The target is a BIG2 domain-containing protein from the Bacteroidota/Chlorobiota group, possibly a single domain of it.

Target sequence: MKIEMLLLTVISLFALSCSTEPEPRAHIAVFPTTMTLKVGTSRPASAIVRDYKGIAPTIVWFSRGGAVALFPVSGTLVTVTGRQVGVDAARATVSSYTVDDGFLTVTVTR

Starting nanobody, numbered sequentially along the chain: DVQLQASGGGSVQAGGSLRLSCVASQNISRFYFMGWYRQVPGSQRERVALIRGGSTSYAGSVEGRFTISRDNAKNSIYLQMNNLKPEDSAVYYCRAASWDDYWGQGTQVTVSS

Backbone model:
Amino acid sequence: MKIEMLLLTVISLFALSCSTEPEPRAHIAVFPTTMTLKVGTSRPASAIVRDYKGIAPTIVWFSRGGAVALFPVSGTLVTVTGRQVGVDAARATVSSYTVDDGFLTVTVTR
Amino acid sequence: DVQLQASGGGSVQAGGSLRLSCVASQNISRFYFMGWYRQVPGSQRERVALIRGGSTSYAGSVEGRFTISRDNAKNSIYLQMNNLKPEDSAVYYCRAASWDDYWGQGTQVTVSS
């Protein structure tokens, strides 16, 4: 029965996840890690979760300030648009708190 | 700076219900994702329920029993927990994420058989 197989699978997974041994830390690799843009122009950036067991949660992007705009705010690919002259940053993160964030520094010039 | 205050925990018999609340000190509309996590001693904190960009998701073990909701006017998120089971016993933490992460202090849920 699918329900019984699903229940056994869930029990087995919980038993495995109760291991006390340290696991390698998952992290987000961001490409590029720095970029320079003119105001009003855009460049793509990407991120991927590495060393995560199973299907990684969706990546979400946040900007530090207002010098850049990010779109879309979720997914592995983001378009970075320069809005104002200055230095800004983008943070790529996931819902699992055991995954180290990725960062992109953005310089916006005239 | 943002502070999150979780509340609504307590003791309940199996099959019962509880409603957890998480109140933020600032406007929660700025957070793309907010959610509930839980932890039993000796284990890692596990994801229970998330709101992300208007969508919700749940851990498989709670789907159909728990409902996360968001009230921007009250700067709060909630977790309605129905049909509680002893394995739901844990400390429940709320989280909000923007450029920075914010965590509540936690609220204990104890479900007796």

Every structure here, and every gain, loss or lack of change, is computed rather than measured.

## Variant 1: Y32M

The starting design is the first running best. Its Y32, in CDR1, rests against the target's V60 and V73, and Y32M trades that ring for a flexible hydrophobic chain.

Predicted binding is much weaker. The variant cannot be placed reliably on the target, so its contacts are unknown. Methionine suits valines chemically, which suggests that this patch needs the shape of tyrosine as well as its hydrophobicity.

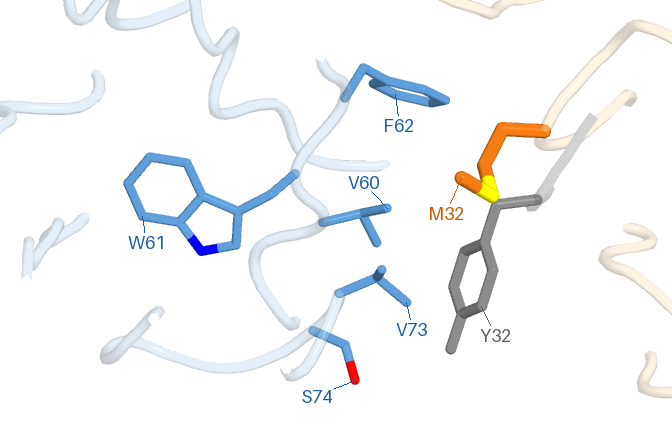
Y32M beside the target's V60, F62 and V73, with the old side chain in gray, the new one in orange and target residues in blue. Here and below, any dashes link polar atoms that lie close in one sampled model; the discussion ignores those that don't recur across predictions.

## Variant 2: Y32D + S98P

Y32D puts a short acid where the binder's tyrosine covers target V60 and V73. S98P alters a CDR3 residue whose backbone hydrogen-bonds to target R91.

The pair underperforms badly in silico, and no dependable complex emerges. A charge is costly to bury against valines, while proline restricts the backbone and could bend CDR3 away from its partner. Either edit might be responsible.

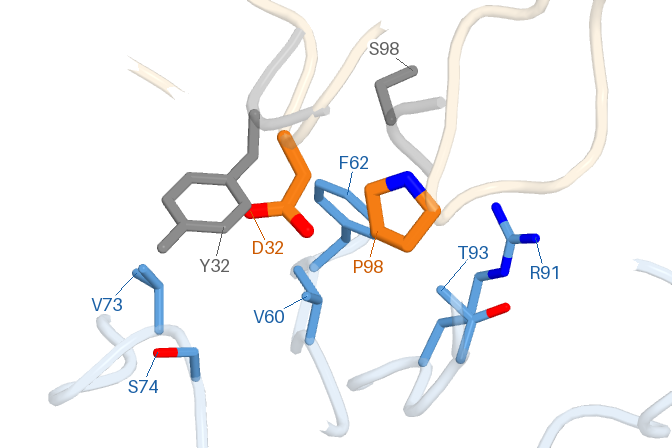
Y32D + S98P laid onto the earlier design's pose, near target V60, V73 and R91.

## Variant 3: Y32F + F33V

Both edits fall in CDR1. Y32F removes the hydroxyl from the ring lying on target V60 and V73, and F33V shrinks the neighbor that contacts V94 and S95 in a target loop.

This variant is far inferior by the score, with an uncertain position on the target. The hydroxyl may matter, or valine, which branches close to the backbone, may fit poorly at binder position 33. The pairing cannot separate these explanations.

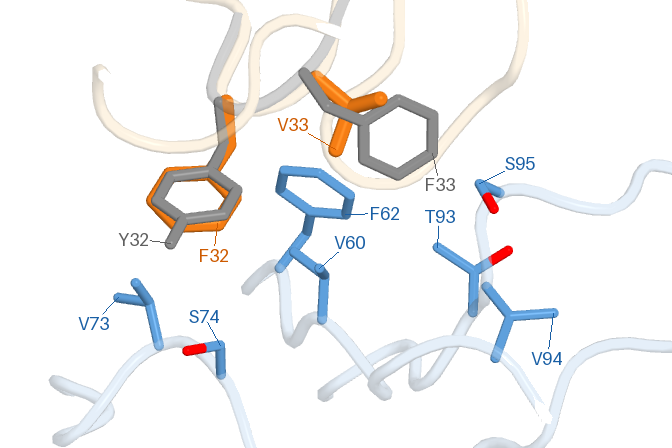
Y32F + F33V laid onto the earlier design's pose, with target V60, V73, V94 and S95.

## Variant 4: A97V + D101A

In the binder's CDR3, A97 sits against target F62 and D101 forms a salt bridge with target R91. A97V adds bulk at the first site, and D101A removes the charge at the second.

Together they are predicted to be very harmful, leaving no trustworthy picture of the interface. Alanine cannot make the salt bridge, and valine may crowd the phenylalanine ring, so both are plausible causes.

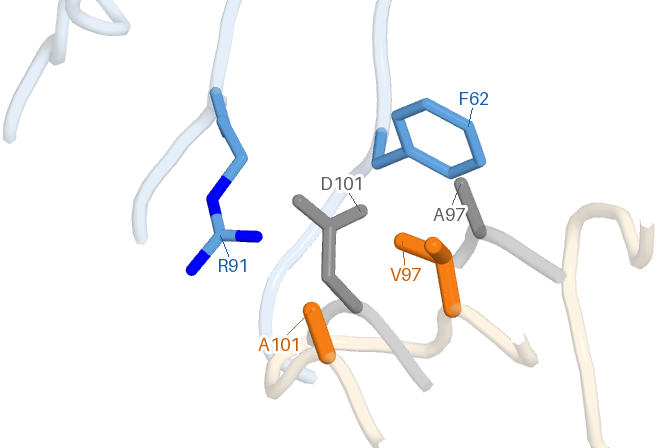
A97V + D101A with the target's F62 and R91.

## Variant 5: R52Y

The binder's R52, in CDR2, lies along target T58 and V60. R52Y replaces its long, positively charged side chain with a neutral aromatic one.

The result is much weaker predicted binding and an unresolved binding mode. Arginine can lay its hydrocarbon stem on a surface while keeping its charged tip in water. A broad, rigid ring may be unable to follow the same path.

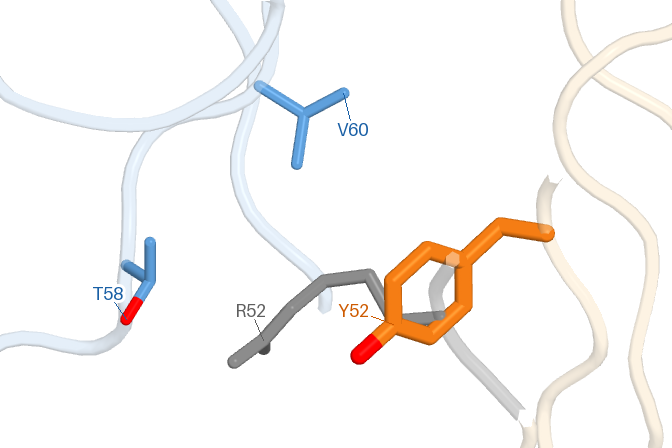
R52Y next to target T58 and V60.

## Variant 6: Y32I + R95M

Y32I offers a branched aliphatic side chain to target V60 and V73. R95M changes a CDR3 arginine that hydrogen-bonds to the backbone of target S95 but also lies near the like charge of target R91.

By the score, the combination is greatly inferior, and it finds no convincing placement. Any relief from charge repulsion seems outweighed by losing the ring, the hydrogen bond or both.

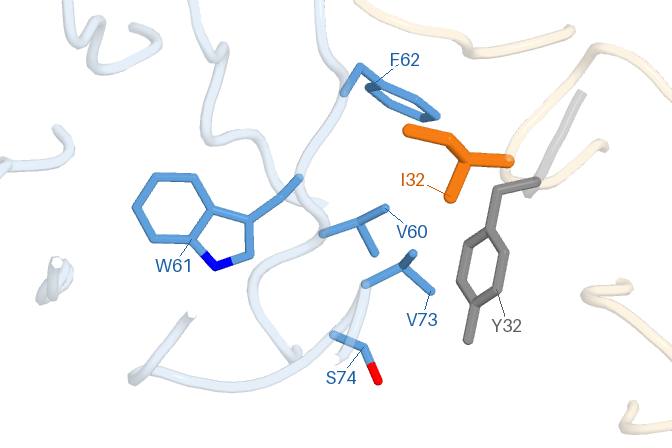
Y32I, from the variant laid onto the earlier design's pose, near target V60, F62 and V73.

## Variant 7: D101E

D101E keeps the negative charge that pairs the binder's CDR3 with target R91 and lengthens the side chain by one methylene group.

Despite its modest size, the edit is predicted to be severely harmful, and the complex becomes too uncertain to read. Charge alone is evidently insufficient. Aspartate probably holds its carboxylate at a distance that suits the salt bridge or the shape of the loop.

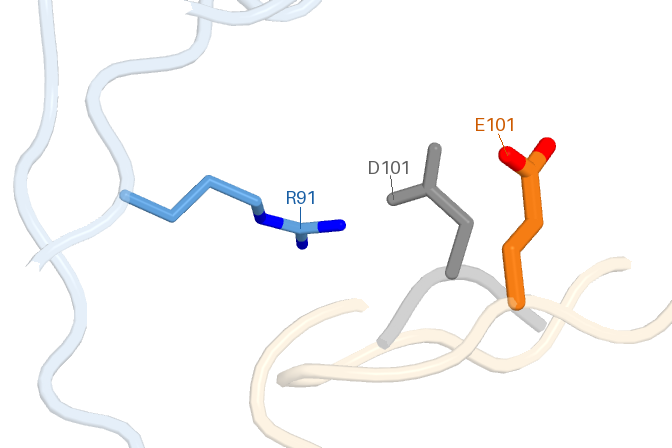
D101E beside the target's R91.

## Variant 8: F33H + R52K

F33H puts a smaller, more polar ring where the binder meets target V94 and S95. R52K retains the positive charge over target T58 and V60 but gives up arginine's flat guanidinium group.

The variant falls far short of the running best in silico, without a credible docked arrangement. Histidine may be too polar for its surroundings, or lysine may cover the surface less well. Neither edit can be blamed individually.

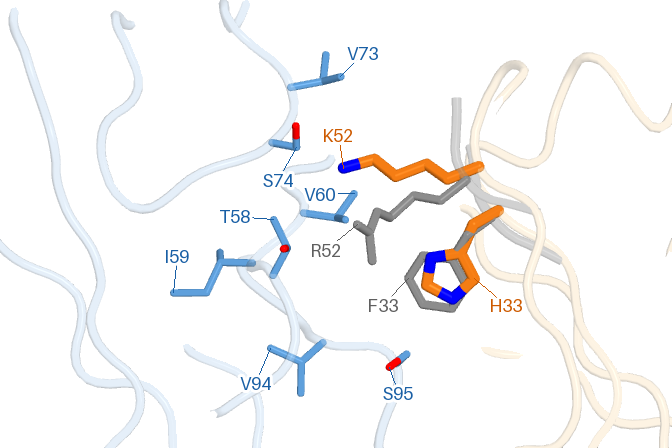
F33H + R52K laid onto the earlier design's pose, with target T58, V60, V94 and S95.

## Variant 9: W99L

The binder's W99, in CDR3, nestles among target S63, R64, A89, A90, R91 and F103, and its backbone hydrogen-bonds to R91. W99L keeps the position hydrophobic with a smaller side chain.

Predicted binding is far weaker, and where the nanobody would sit is unclear. Leucine probably cannot span this broad site or lie against the arginines as a flat indole ring can.

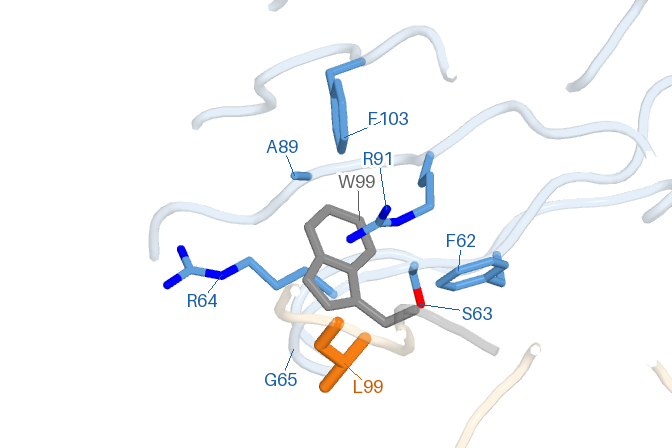
W99L among target S63, R64, A89, R91 and F103.

## Variant 10: S98R

The binder's S98 reaches target R91 through a backbone hydrogen bond. S98R, which could in principle preserve that bond, introduces a long, positively charged side chain.

It underperforms in silico, though less severely than the preceding variants, and gives no reliable contacts. A small residue may help CDR3 lie close to the target strand. Extra positive charge near R91 could add to the cost.

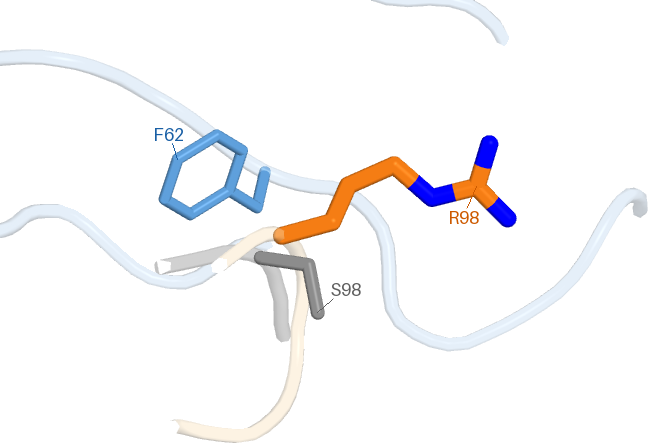
S98R near the target's F62.

## Variant 11: Y32E

Y32E replaces the binder's ring over target V60 and V73 with an acid that reaches farther than aspartate.

The edit is predicted to be highly harmful, and no well-defined complex results. Valines offer a carboxylate no partner. Since uncharged methionine also loses heavily here, the absence of the tyrosine ring is a likelier common cause than charge.

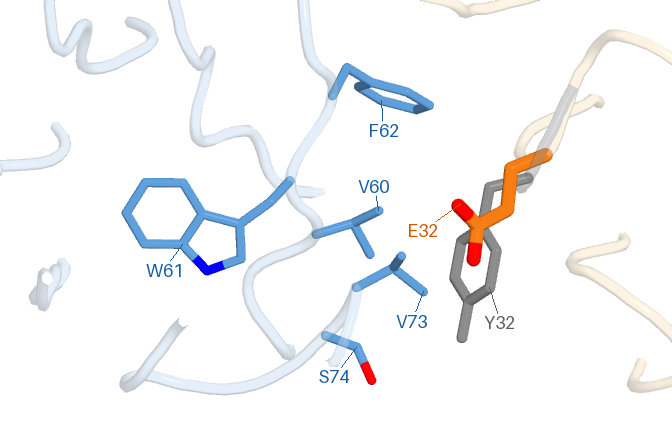
Y32E facing target V60, F62 and V73.

## Variant 12: R95G

R95G removes the binder side chain that donates a hydrogen bond to the backbone of target S95, and with it the positive charge near target R91.

This variant is inferior by a wide margin in the score, and its orientation on the target is in doubt. The arginine apparently contributes more than its repulsion costs. Glycine may also loosen the base of CDR3.

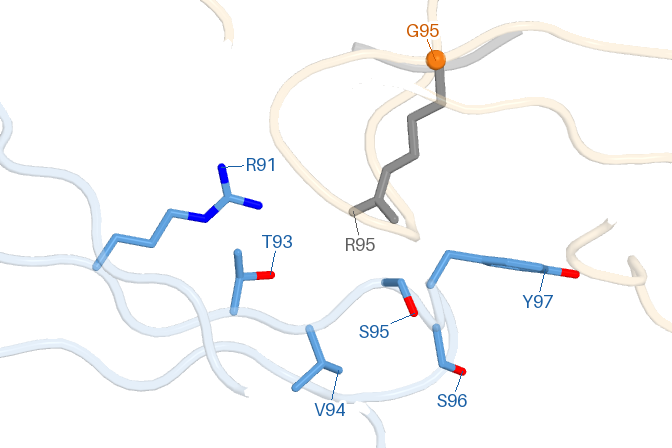
R95G laid onto the earlier design's pose, with target R91, V94 and S95.

## Variant 13: S98H

S98H places a mostly neutral ring on the CDR3 residue whose backbone bonds to target R91.

Predicted binding is weaker, and the interface cannot be described with confidence. Histidine and arginine differ in charge, yet both lose ground at this position. Their shared bulk, or the loss of the serine hydroxyl, therefore explains the results better than repulsion alone.

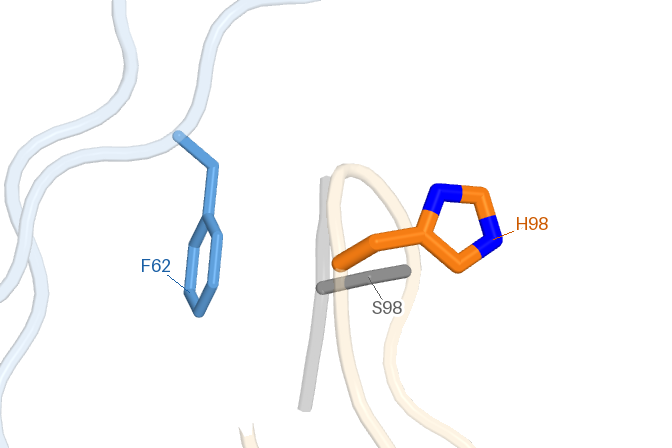
S98H near the target's F62.

## Variant 14: R95N

R95N exchanges the binder arginine that reaches the backbone of target S95, close to target R91, for a short neutral amide that can still donate hydrogen bonds.

In silico it underperforms heavily and settles into no dependable position. Asparagine may be too short to reach the target loop. Taken with glycine, and less directly with methionine, this suggests a need for both length and a hydrogen-bonding tip.

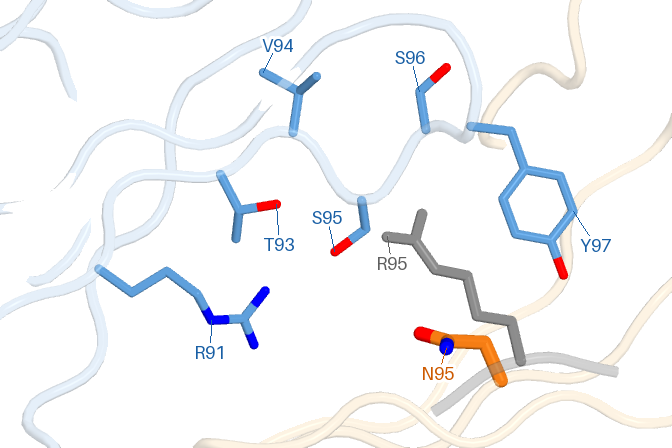
R95N with target R91, V94, S95 and Y97.

## Variant 15: L50I + D100W

The binder's L50, in CDR2, contacts target S95, while D100, in CDR3, only grazes target R91. L50I shifts the branch point of one side chain, and D100W replaces an acid with a large aromatic group.

The variant is superior by the score and becomes the running best, so both edits are carried forward. I50 still meets target S95, W100 lightly brushes target R64 and R91, and the binder's framework residue R47 gains a contact with S95. The fit around that serine may improve, or the indole may add a little cover at the edge. These modest changes do not reveal which edit helps.

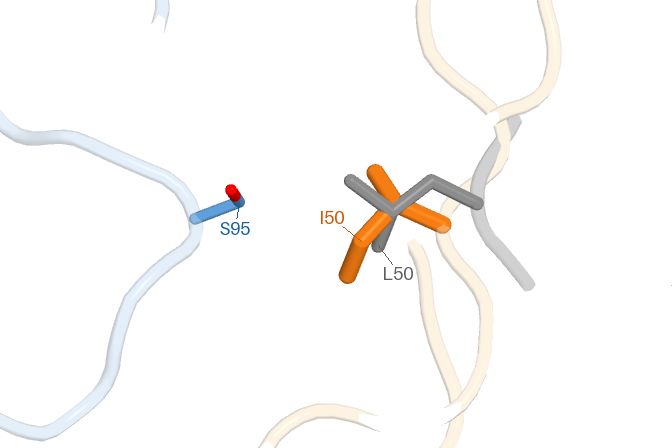
L50I beside the target's S95.

## Variant 16: I50R

In the new running best, the binder's I50 lies against target S95. I50R substitutes a long, charged side chain for this compact hydrophobic one.

Predicted binding becomes much weaker, with no believable arrangement of the two chains. Leucine and isoleucine are both accommodated here, so arginine may be too long or too polar. It would also add positive charge near the binder's own R47.

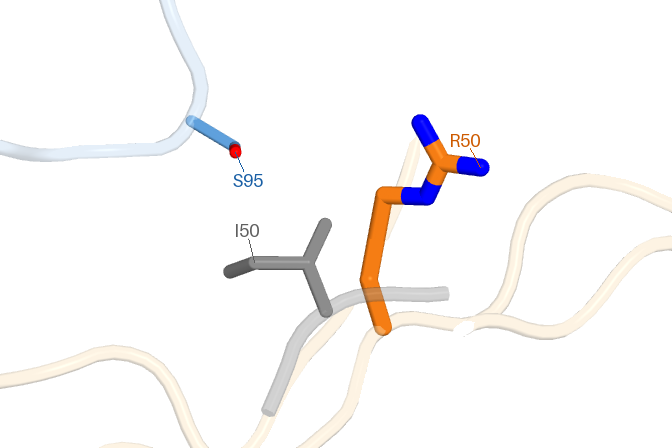
I50R beside the target's S95.

## Variant 17: F33L

In the running best, the binder's F33 touches target V60, V94 and S95. F33L replaces the ring with a smaller, branched hydrophobic side chain.

It outperforms by a large margin in silico and is carried forward in the new running best. L33 retains only the contact with target S95, so its own contacts do not explain the gain. Leucine may let its neighbors settle better: binder Y32 now also reaches target F62 and S74, and binder R47 hydrogen-bonds to S95. The earlier valine and histidine came with other edits, so they say little about whether any smaller residue would serve.

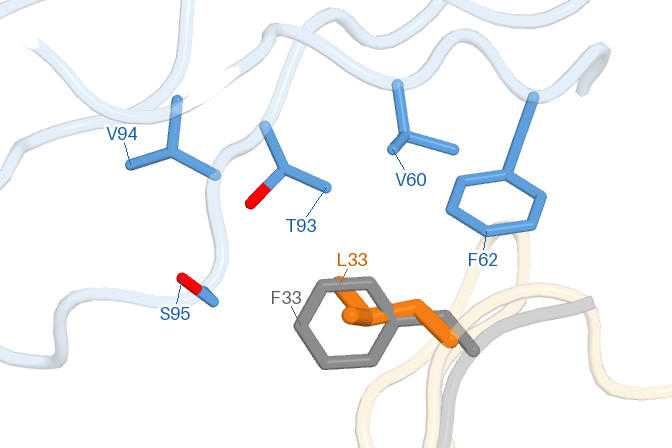
F33L with target V60, V94 and S95.

## Variant 18: L33Y + I50R

The binder's L33 and I50 both rest against target S95. L33Y restores a ring, now bearing a hydroxyl, and I50R introduces a long cation nearby.

The pair is predicted to be very harmful, and the binding mode is again undetermined. I50R has already caused a large loss alone and could account for this one, leaving the effect of tyrosine unknown.

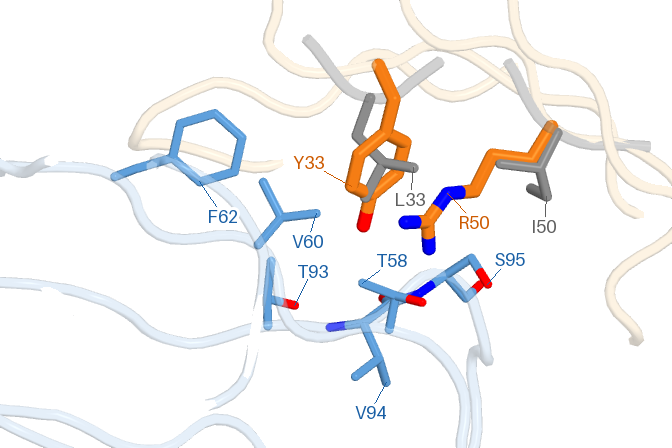
L33Y + I50R laid onto the earlier design's pose, near target V60, V94 and S95.

## What the predictions favor

The best design overall is variant 17, which carries F33L + L50I + D100W. Its predicted binding is much stronger than that of the starting design, although the modelled interface is only moderately certain.

Its sequence: DVQLQASGGGSVQAGGSLRLSCVASQNISRFYLMGWYRQVPGSQRERVAIIRGGSTSYAGSVEGRFTISRDNAKNSIYLQMNNLKPEDSAVYYCRAASWWDYWGQGTQVTVSS

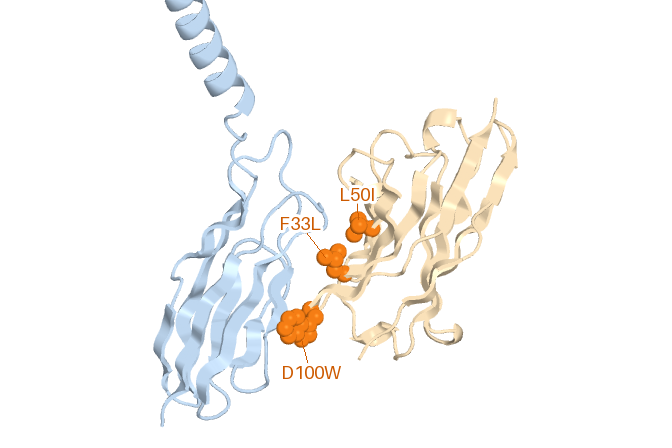
The whole final complex, with the target in pale blue, the binder in pale orange and the side chains that differ from the start as orange spheres.

Around target R91, the predictions favor a closely matched CDR3: tryptophan at binder position 99 to cover the surface from S63 and R64 to F103, aspartate at 101 for the salt bridge, and a small serine at 98 with its backbone hydrogen bond. Tryptophan is accommodated at binder position 100, though its separate value is untested.

On the target patch around V60 and F62, they favor the binder's Y32 and R52, with A97 retained against F62. Along the target loop from V94 to Y97, they favor medium aliphatic residues at binder positions 33 and 50. Binder R95 is worth keeping despite the nearby like charge, and in the best design it hydrogen-bonds to the backbone of target V94. The binder's framework also holds this loop, with Y37 and R47 bonding to target S95, and R45 and W103 lying against target Y97.

The predictions argue against replacing the binder's Y32 or W99 with non-aromatic residues, shortening R95, lengthening D101, enlarging S98, or placing tyrosine at 52 or arginine at 50. On this target, they favor side chains matched in length and shape as well as in charge or hydrophobicity.